# Refining a minibinder against a Clostridium HPt domain

The target was an HPt domain-containing protein from Clostridium. HPt domains are helical bundles that typically relay phosphoryl groups through a histidine in signalling pathways.

The site was largely helical. On the target, nonpolar side chains such as methionine, isoleucine and leucine lay alongside a run of acidic ones, with a short loop at one edge. The starting design, a 74-residue minibinder, faced this surface with its second and third helices.

Target sequence: MNDFHMKTVIEEMGIGAEDLVILYEEYFKEMEENILLMKELVEVENYQALQSVVHNIKGISINLFVKGVYDKAHELDILLKKNIVEESKLGVHEIARLYYIAREVIEKAFTKNPALE

Starting binder: MSPRVRGKLAEFERLAGEGDPLDAAREISRLMIQDLVARMRATTSRARIKSDFLDHFAGLDVLYERYVKPAAAQ

The predicted pose of the binder on its target:
């Protein structure tokens, strides 16, 4: 089931599709930077910094209605707050996977609804 | 904390005092996102766009953690 629905997002945020494109394009840039950063932080076992990045991903994703990424980031954030770090590599991988799935869905939604008339 | 974010939190406190805090949070969040997009459209500076984008979500985090999350208690 697709968890991104363009019309609902427009209604909730009070901005049109042209404005949303700008917002989600920036989200894509930030997420891909954060995914690379998370992978580096796991590799060097800097779990404090990892938790901060995951917390930010969680907050941005829920506010942009990217629920799949939000749910996974929330799960990992809970574990990191408890100093449960054994699942971090897998959790980062899953955030990345869910992000790229969401990116494709969002991009298709914009191409199928190029703008309101 | 940027002056823009502080201004939005002050406006939220005023609206929340006049009515339902959850409705106030929704109203302020819509104003914040509309302002963010307007600022992003007004510049071609990548550094400015990134800074404004991240500042926005840092502000939403304060709004949520300080005012919405305690009320939701979920």
């Amino acid at each position: 089931m697709n968890d991104f629905h363009m019309k609902t997002v427009i209604e909730e945020m009070g901005i049109g599709a042209e404005d949303l494109v700008i917002l989600y394009e920036e989200y894509f840039k930030e997420m891909e930077e954060n995914i690379l950063l998370m992978k580096e932080l796991v590799e060097v076992e800097n779990y404090q910094a990892l938790q901060s990045v995951v917390h930010n991903i969680k907050g941005i994703s829920i506010n942009l209605f990217v629920k799949g990424v939000y749910d996974k980031a929330h799960e990992l954030d809970i574990l990191l707050k408890k100093n449960i770090v054994e699942e971090s590599k897998l959790g980062v991988h899953e955030i990345a996977r869910l992000y790229y799935i969401a990116r494709e869905v969002i991009e298709k939604a914009f191409t199928k609804n190029p703008a309101l008339e | 904390m940027s002056p823009r974010v502080r201004g939005k939190l002050a406006e939220f406190e005023r609206l929340a005092g006049e009515g339902d805090p959850l409705d106030a949070a929704r109203e302020i969040s819509r104003l914040m996102i509309q302002d963010l997009v307007a600022r992003m459209r007004a510049t071609t500076s990548r550094a400015r766009i990134k800074s404004d984008f991240l500042d926005h979500f840092a502000g939403l985090d304060v709004l949520y953690e300080r005012y919405v999350k305690p009320a939701a208690a979920q």

All structures and outcomes here were computed, and none was measured. Each step made one replacement in the running best, which at first was the starting design.

## Step 1: L36Y

The binder's L36, in helix 2, lay against target L23 and was replaced with tyrosine. With L36Y in place, the binder was predicted to fall far short of the running best.

Y36 still reached L23, but the binder shifted. Its F53 and F57 found additional contacts, while its R30, M40 and R41 lost their holds on target E11, E26 and I22, respectively. The larger ring probably pushed helix 2 out of its seat.

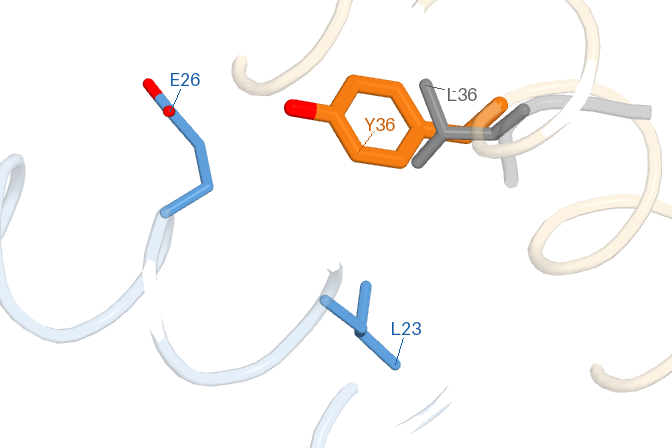
L36Y near target L23 and E26, with the old side chain gray, the new one orange and target residues blue. Throughout, dashed lines are the polar contacts of just the one model drawn; the discussion ignores those that don't recur across predictions.

## Step 2: R46W

R46, in the binder's helix 3, formed a salt bridge with target E26 and also rested against the like-charged K29. Tryptophan took its place. The computed verdict on R46W was much weaker binding.

No reliable pose emerged, so there were no new contacts to inspect. Presumably, any relief from repulsion by K29 was outweighed by losing the salt bridge and putting a rigid ring among charged groups.

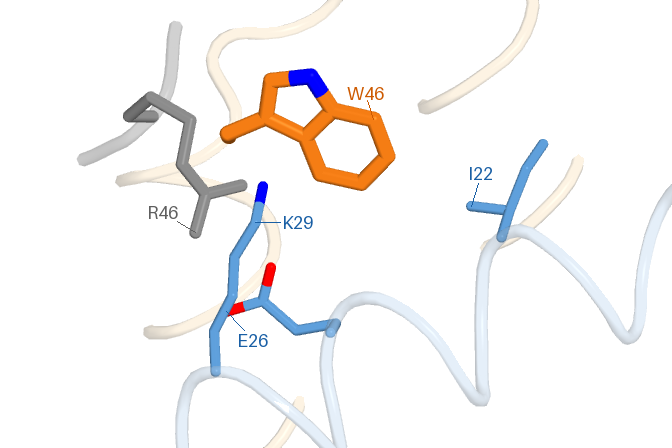
R46W, overlaid on the earlier design's pose, with target I22, E26 and K29.

## Step 3: R41K

The binder's R41, in helix 2, paired with target D19 and leaned on I22. It was changed to lysine. In the prediction, the R41K variant was about as good a binder as the running best, and it was not adopted.

K41 preserved both the salt bridge and the packing. Lysine also offers a positive charge on a long aliphatic stem, so arginine's particular head group seemed dispensable.

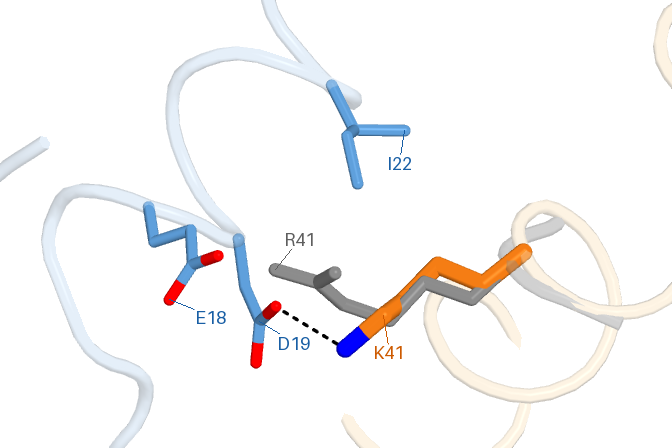
R41K beside target E18, D19 and I22.

## Step 4: F53K

F53, in the binder's helix 3, sat among target E26, Y27, E30 and I60 before being replaced with lysine. The binder bearing F53K was predicted to hold the target far less well than the running best.

Its placement became uncertain. The nearby glutamates might look inviting for a lysine, but the phenyl ring had probably been covering their aliphatic stems together with Y27 and I60, a job poorly suited to a slender, charged chain.

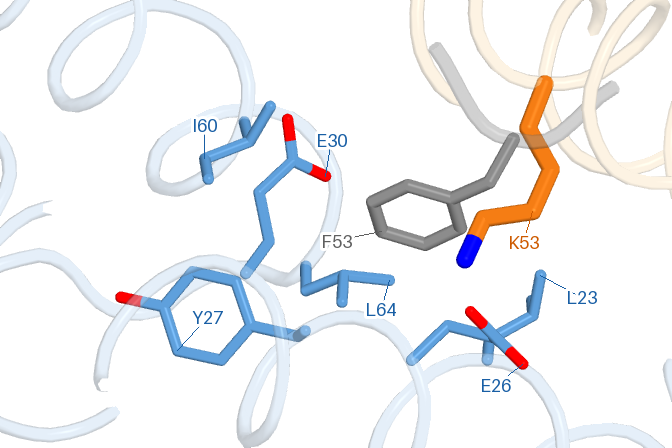
F53K among target L23, E26, Y27, E30, I60 and L64.

## Step 5: R41P

This step put proline in place of binder R41, the partner of target D19 and I22. R41P was expected to lower affinity sharply.

The variant could not be docked with confidence. Proline lacks a backbone amide hydrogen and tends to disrupt helices, so it may have distorted helix 2 as well as falling short of both target residues.

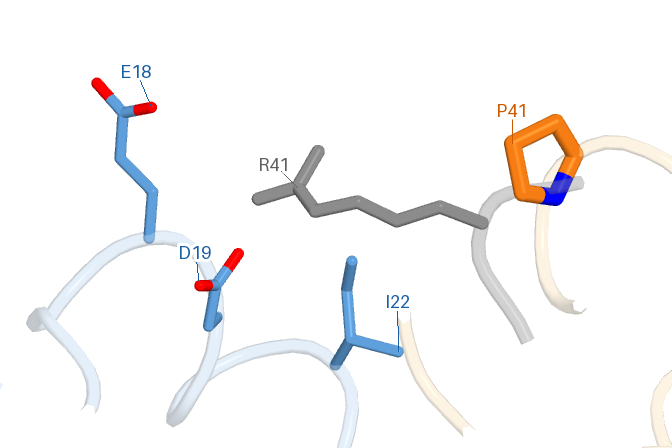
R41P, superposed on the earlier pose, near target E18, D19 and I22.

## Step 6: F53Q

Glutamine replaced the binder's F53, whose ring touched target E26, Y27, E30 and I60. By prediction, the F53Q variant should bind far less tightly than the running best.

Again there was no dependable pose. Since a neutral polar side chain fared as poorly as lysine, the likely problem was loss of the broad nonpolar ring, more than charge itself.

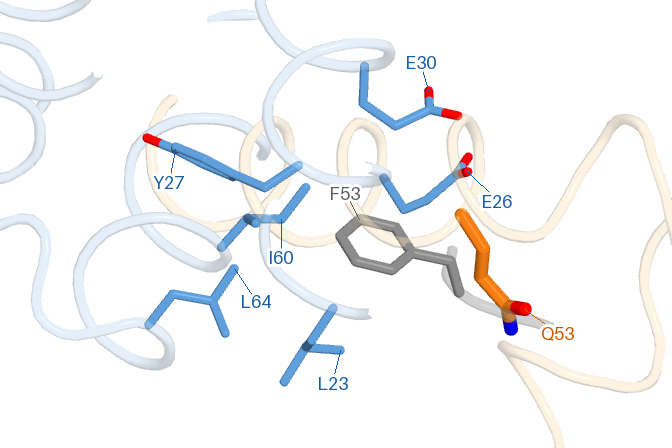
F53Q, placed on the earlier pose, with target L23, E26, Y27, E30, I60 and L64.

## Step 7: R41Y

Binder R41, with its salt bridge to target D19 and its contact with I22, was exchanged for tyrosine. With R41Y in place, the binder was predicted to outperform the running best, and it took over that role.

Y41 hydrogen-bonded to D19 and packed against both D19 and I22. A positive charge was evidently optional. Arginine, lysine and tyrosine could all offer D19 a polar partner while covering I22, and the ring probably supplied a broader, more rigid packing surface.

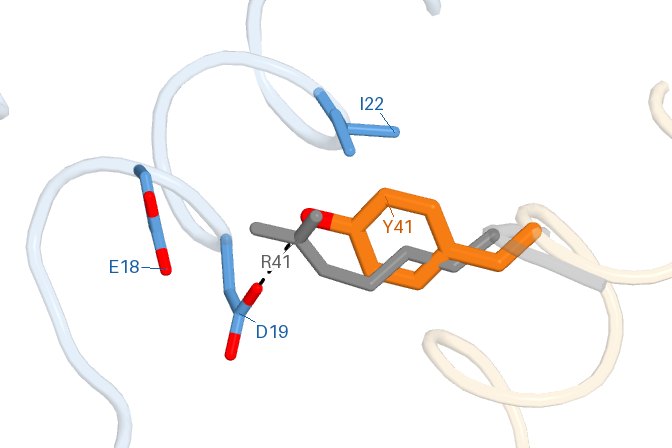
R41Y next to target E18, D19 and I22.

## Step 8: K50Y

In the design now carrying Y41, helix 3's K50 lay along target E30 and formed a salt bridge with E33. It was replaced with tyrosine. The predicted verdict on K50Y was a large loss of binding.

No trustworthy arrangement was found. Unlike position 41, this position faced neighbouring glutamates, where a flexible, positively charged side chain was probably hard to do without.

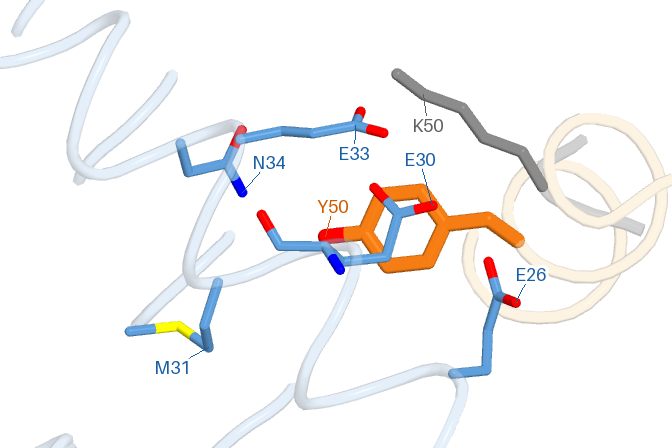
K50Y, overlaid on the earlier pose, with target E26, E30, M31, E33 and N34.

## Step 9: R30I

R30, in the binder's helix 2, hydrogen-bonded to the backbone of target E11 and rested on M13 and G14. Isoleucine was substituted. The R30I variant was modelled as a worse binder than the running best.

I30 only grazed target E12, M13 and G14. Exposed backbone carbonyls favor a hydrogen-bond donor with some reach, and the short, nonpolar isoleucine apparently could not compensate through packing.

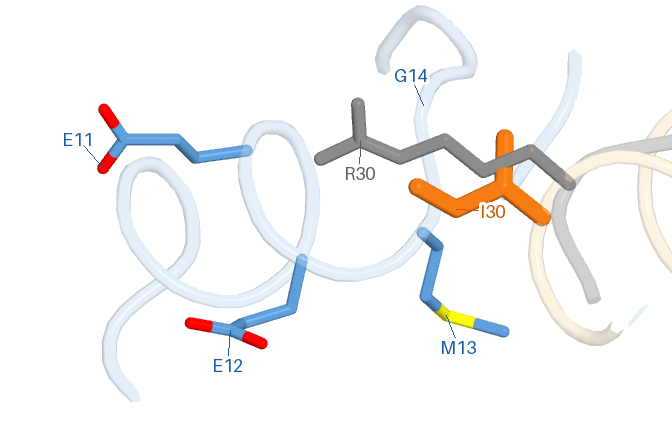
R30I facing target E11, E12, M13 and G14.

## Step 10: F57Y

The binder's F57, in helix 3, nestled against target I60, N63 and L64. Changing it to tyrosine added a single hydroxyl. The binder bearing F57Y was predicted to attach far more weakly than the running best.

The complex no longer had a well-defined pose. One plausible reading is that this snug, largely nonpolar spot offered the hydroxyl neither room nor a suitable partner.

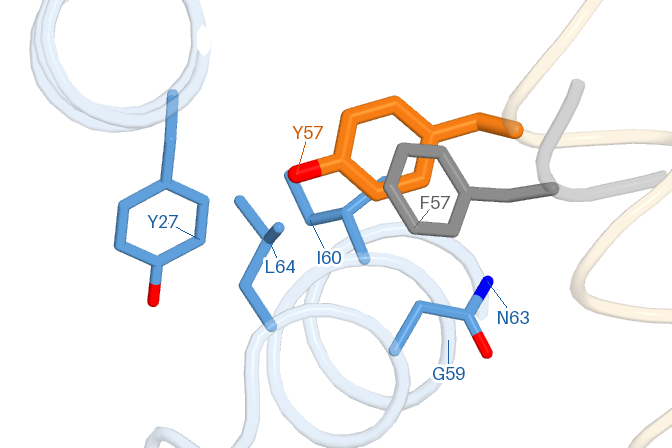
F57Y among target Y27, G59, I60, N63 and L64.

## Step 11: F53Y

Tyrosine was next tried at binder F53, which still contacted target E26, Y27, E30 and I60. F53Y was expected to reduce affinity, though less severely than lysine or glutamine had.

Y53 retained the packing, extended it to target L23, and hydrogen-bonded to the backbone of L23 and Y27. Those additions did not explain the decline. Keeping the ring probably preserved the pose, while burying a hydroxyl may have cost more than its hydrogen bonds repaid.

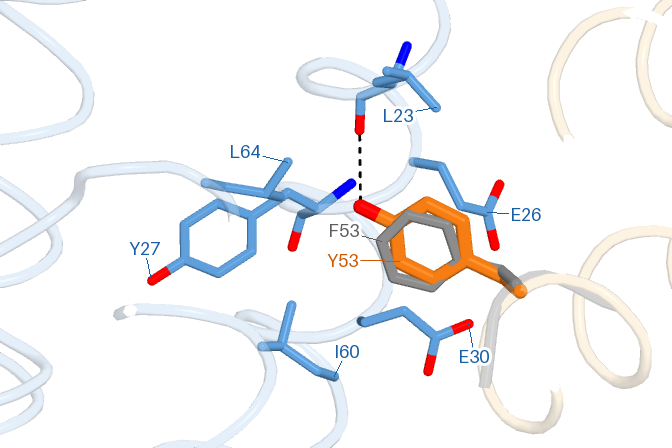
F53Y surrounded by target L23, E26, Y27, E30, I60 and L64.

## Step 12: K8F

K8, in the binder's helix 1, had no persistent contact with the target and was replaced with phenylalanine. The K8F variant was predicted to bind more tightly than the running best, and it was carried forward with Y41.

F8 made no lasting target contact either. Elsewhere, binder D61 gained a hydrogen bond to target N63, while binder L60 lost its packing on that residue. This exchange did not clearly account for the gain, which may have come indirectly from the binder's own fold.

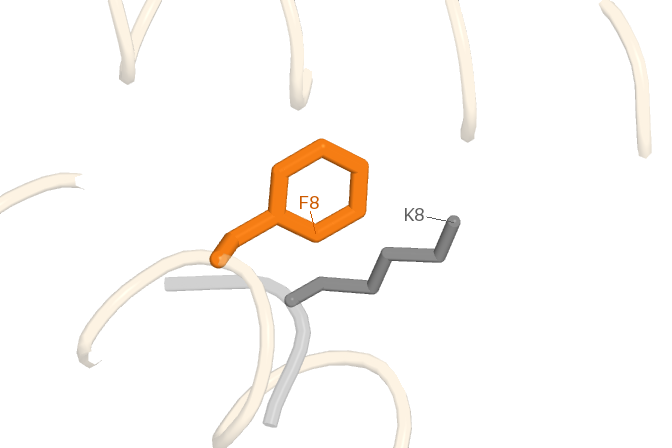
K8F, with the old binder laid onto the new pose and no target residue close enough to draw.

## Step 13: D61N

The binder's D61, in helix 3, now touched target G59 and hydrogen-bonded to N63. It was changed to asparagine. With D61N in place, the binder roughly matched the running best in the prediction, so aspartate stayed.

N61 kept the G59 contact but lost the hydrogen bond. Neither that bond nor the negative charge seemed to contribute much.

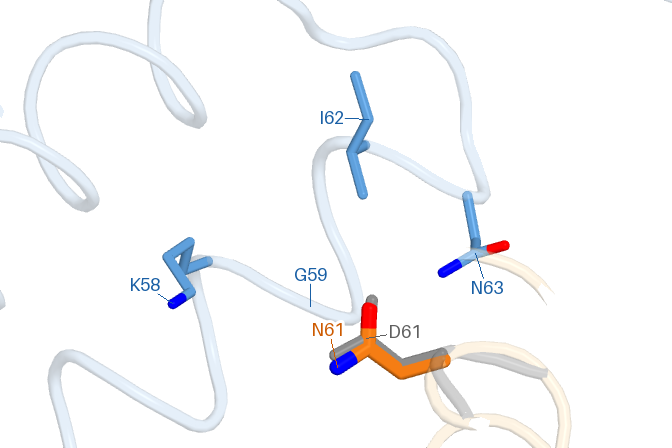
D61N near target K58, G59, I62 and N63.

## Step 14: K50P

Proline replaced binder K50, which in this design packed on target E30 and formed salt bridges with E30 and E33. The computed verdict on K50P was far poorer binding.

The binder could not be placed reliably. As with tyrosine, the positive charge facing the glutamates was gone, and proline may also have disturbed helix 3.

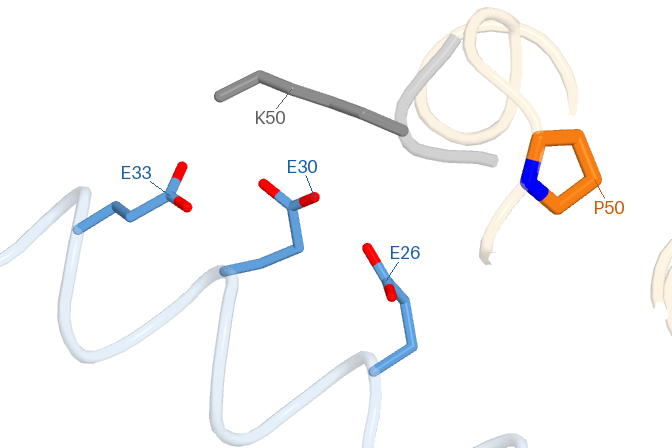
K50P, superposed on the earlier pose, with target E26, E30 and E33.

## Step 15: I33F

I33, in the binder's helix 2, fitted against target M13, I15 and L23. It was enlarged to phenylalanine. The I33F variant was predicted to be a much worse binder than the running best.

F33 held no consistent contact with the target, and binder D61 lost its hydrogen bond to target N63. Although both side chains are hydrophobic, the wide, flat ring probably could not fit where the branched isoleucine had.

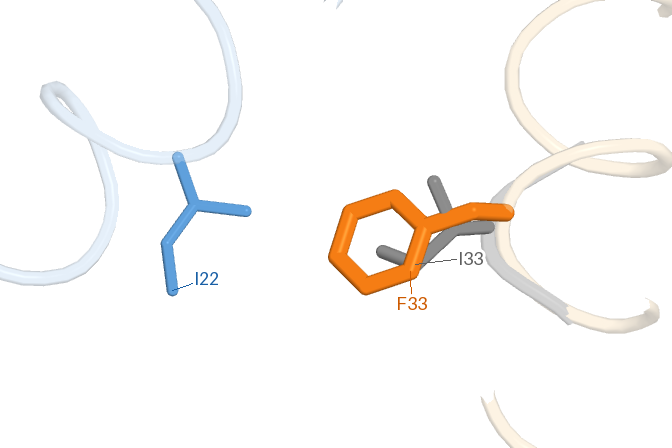
I33F near target I22, with the old binder laid onto the new pose.

## Step 16: F12A

F12, in the binder's helix 1, made no stable target contact and was trimmed to alanine. The binder bearing F12A was predicted to hold the target better than the running best, and it became the new running best, retaining F8 and Y41.

A12 also stayed clear of the target, although binder L60 regained its contact with target N63. The contacts offered little explanation. Alanine favors helices and may have eased crowding beside F8, one turn away, but that is conjecture.

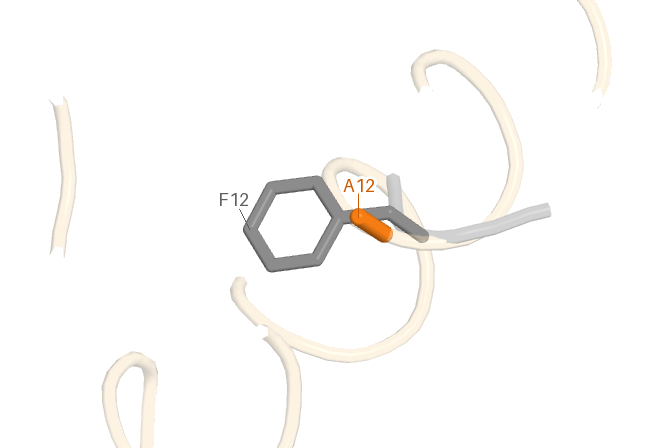
F12A, with no target residue near enough to be shown.

## Step 17: F53I

Isoleucine replaced the binder's F53, still seated on target E26, Y27, E30 and I60. F53I was expected to cut affinity substantially.

No convincing pose resulted. Hydrophobicity alone therefore seemed insufficient. Of the replacements tried here, only tyrosine had preserved a pose, suggesting that the site needed the size and flatness of an aromatic ring.

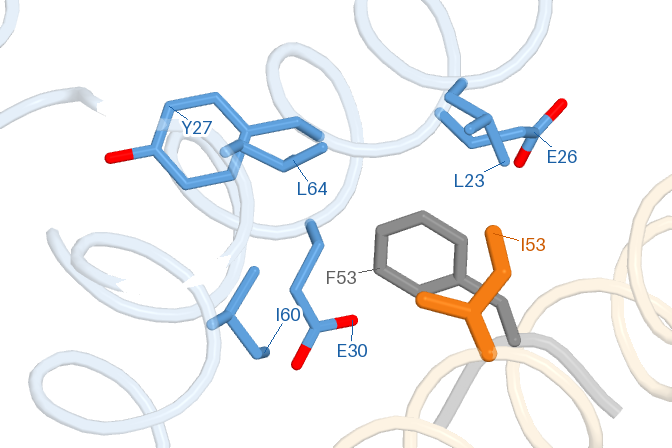
F53I with target L23, E26, Y27, E30, I60 and L64.

## The resulting design

The best design overall came from step 16 and combined R41Y, K8F and F12A. It was predicted to bind far better than the starting design, with a confidently modelled interface. Of its replacements, only Y41 was in steady contact with the target.

Final binder: MSPRVRGFLAEAERLAGEGDPLDAAREISRLMIQDLVARMYATTSRARIKSDFLDHFAGLDVLYERYVKPAAAQ

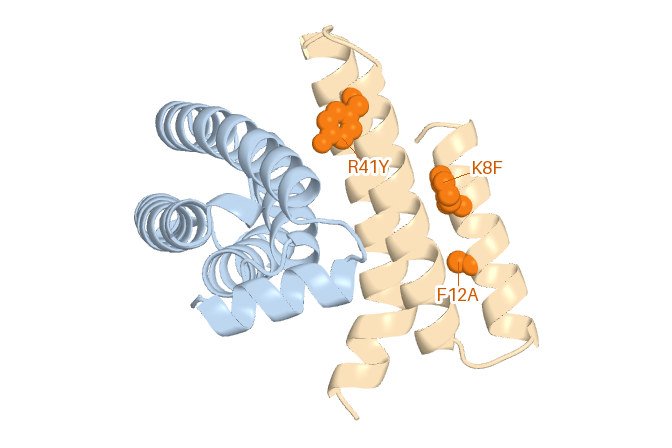
The final complex, with the target pale blue, the binder pale orange and side chains that differ from the start as orange spheres.

## What this target wants from a binder

The predictions favored a closely fitted nonpolar centre. On the binder's helix 2, that meant compact aliphatic residues: I33 against target M13, I15 and L23, and L36 against L23. On helix 3, it meant plain phenyl rings: F53 among target E26, Y27, E30 and I60, and F57 against I60, N63 and L64. Binder V37, M40 and I49 added packing but were never varied.

Around that centre, the predictions favored long side chains with polar tips. Binder R30 reached the target backbone at E11 and E12, R46 paired with target E26, and K50 with E30 and E33. At binder position 41, tyrosine did best, engaging target D19 while covering I22. Position 61 accepted either aspartate or asparagine, and the helix 1 replacements F8 and A12 appeared to help indirectly.

The changes to avoid, on these predictions, were aromatic bulk at binder positions 33 and 36, a hydroxyl on either central phenylalanine, and loss of the ring at 53. Also disfavored were a short nonpolar residue at 30, aromatics in place of the positive charges at 46 and 50, and proline in the contacting helices.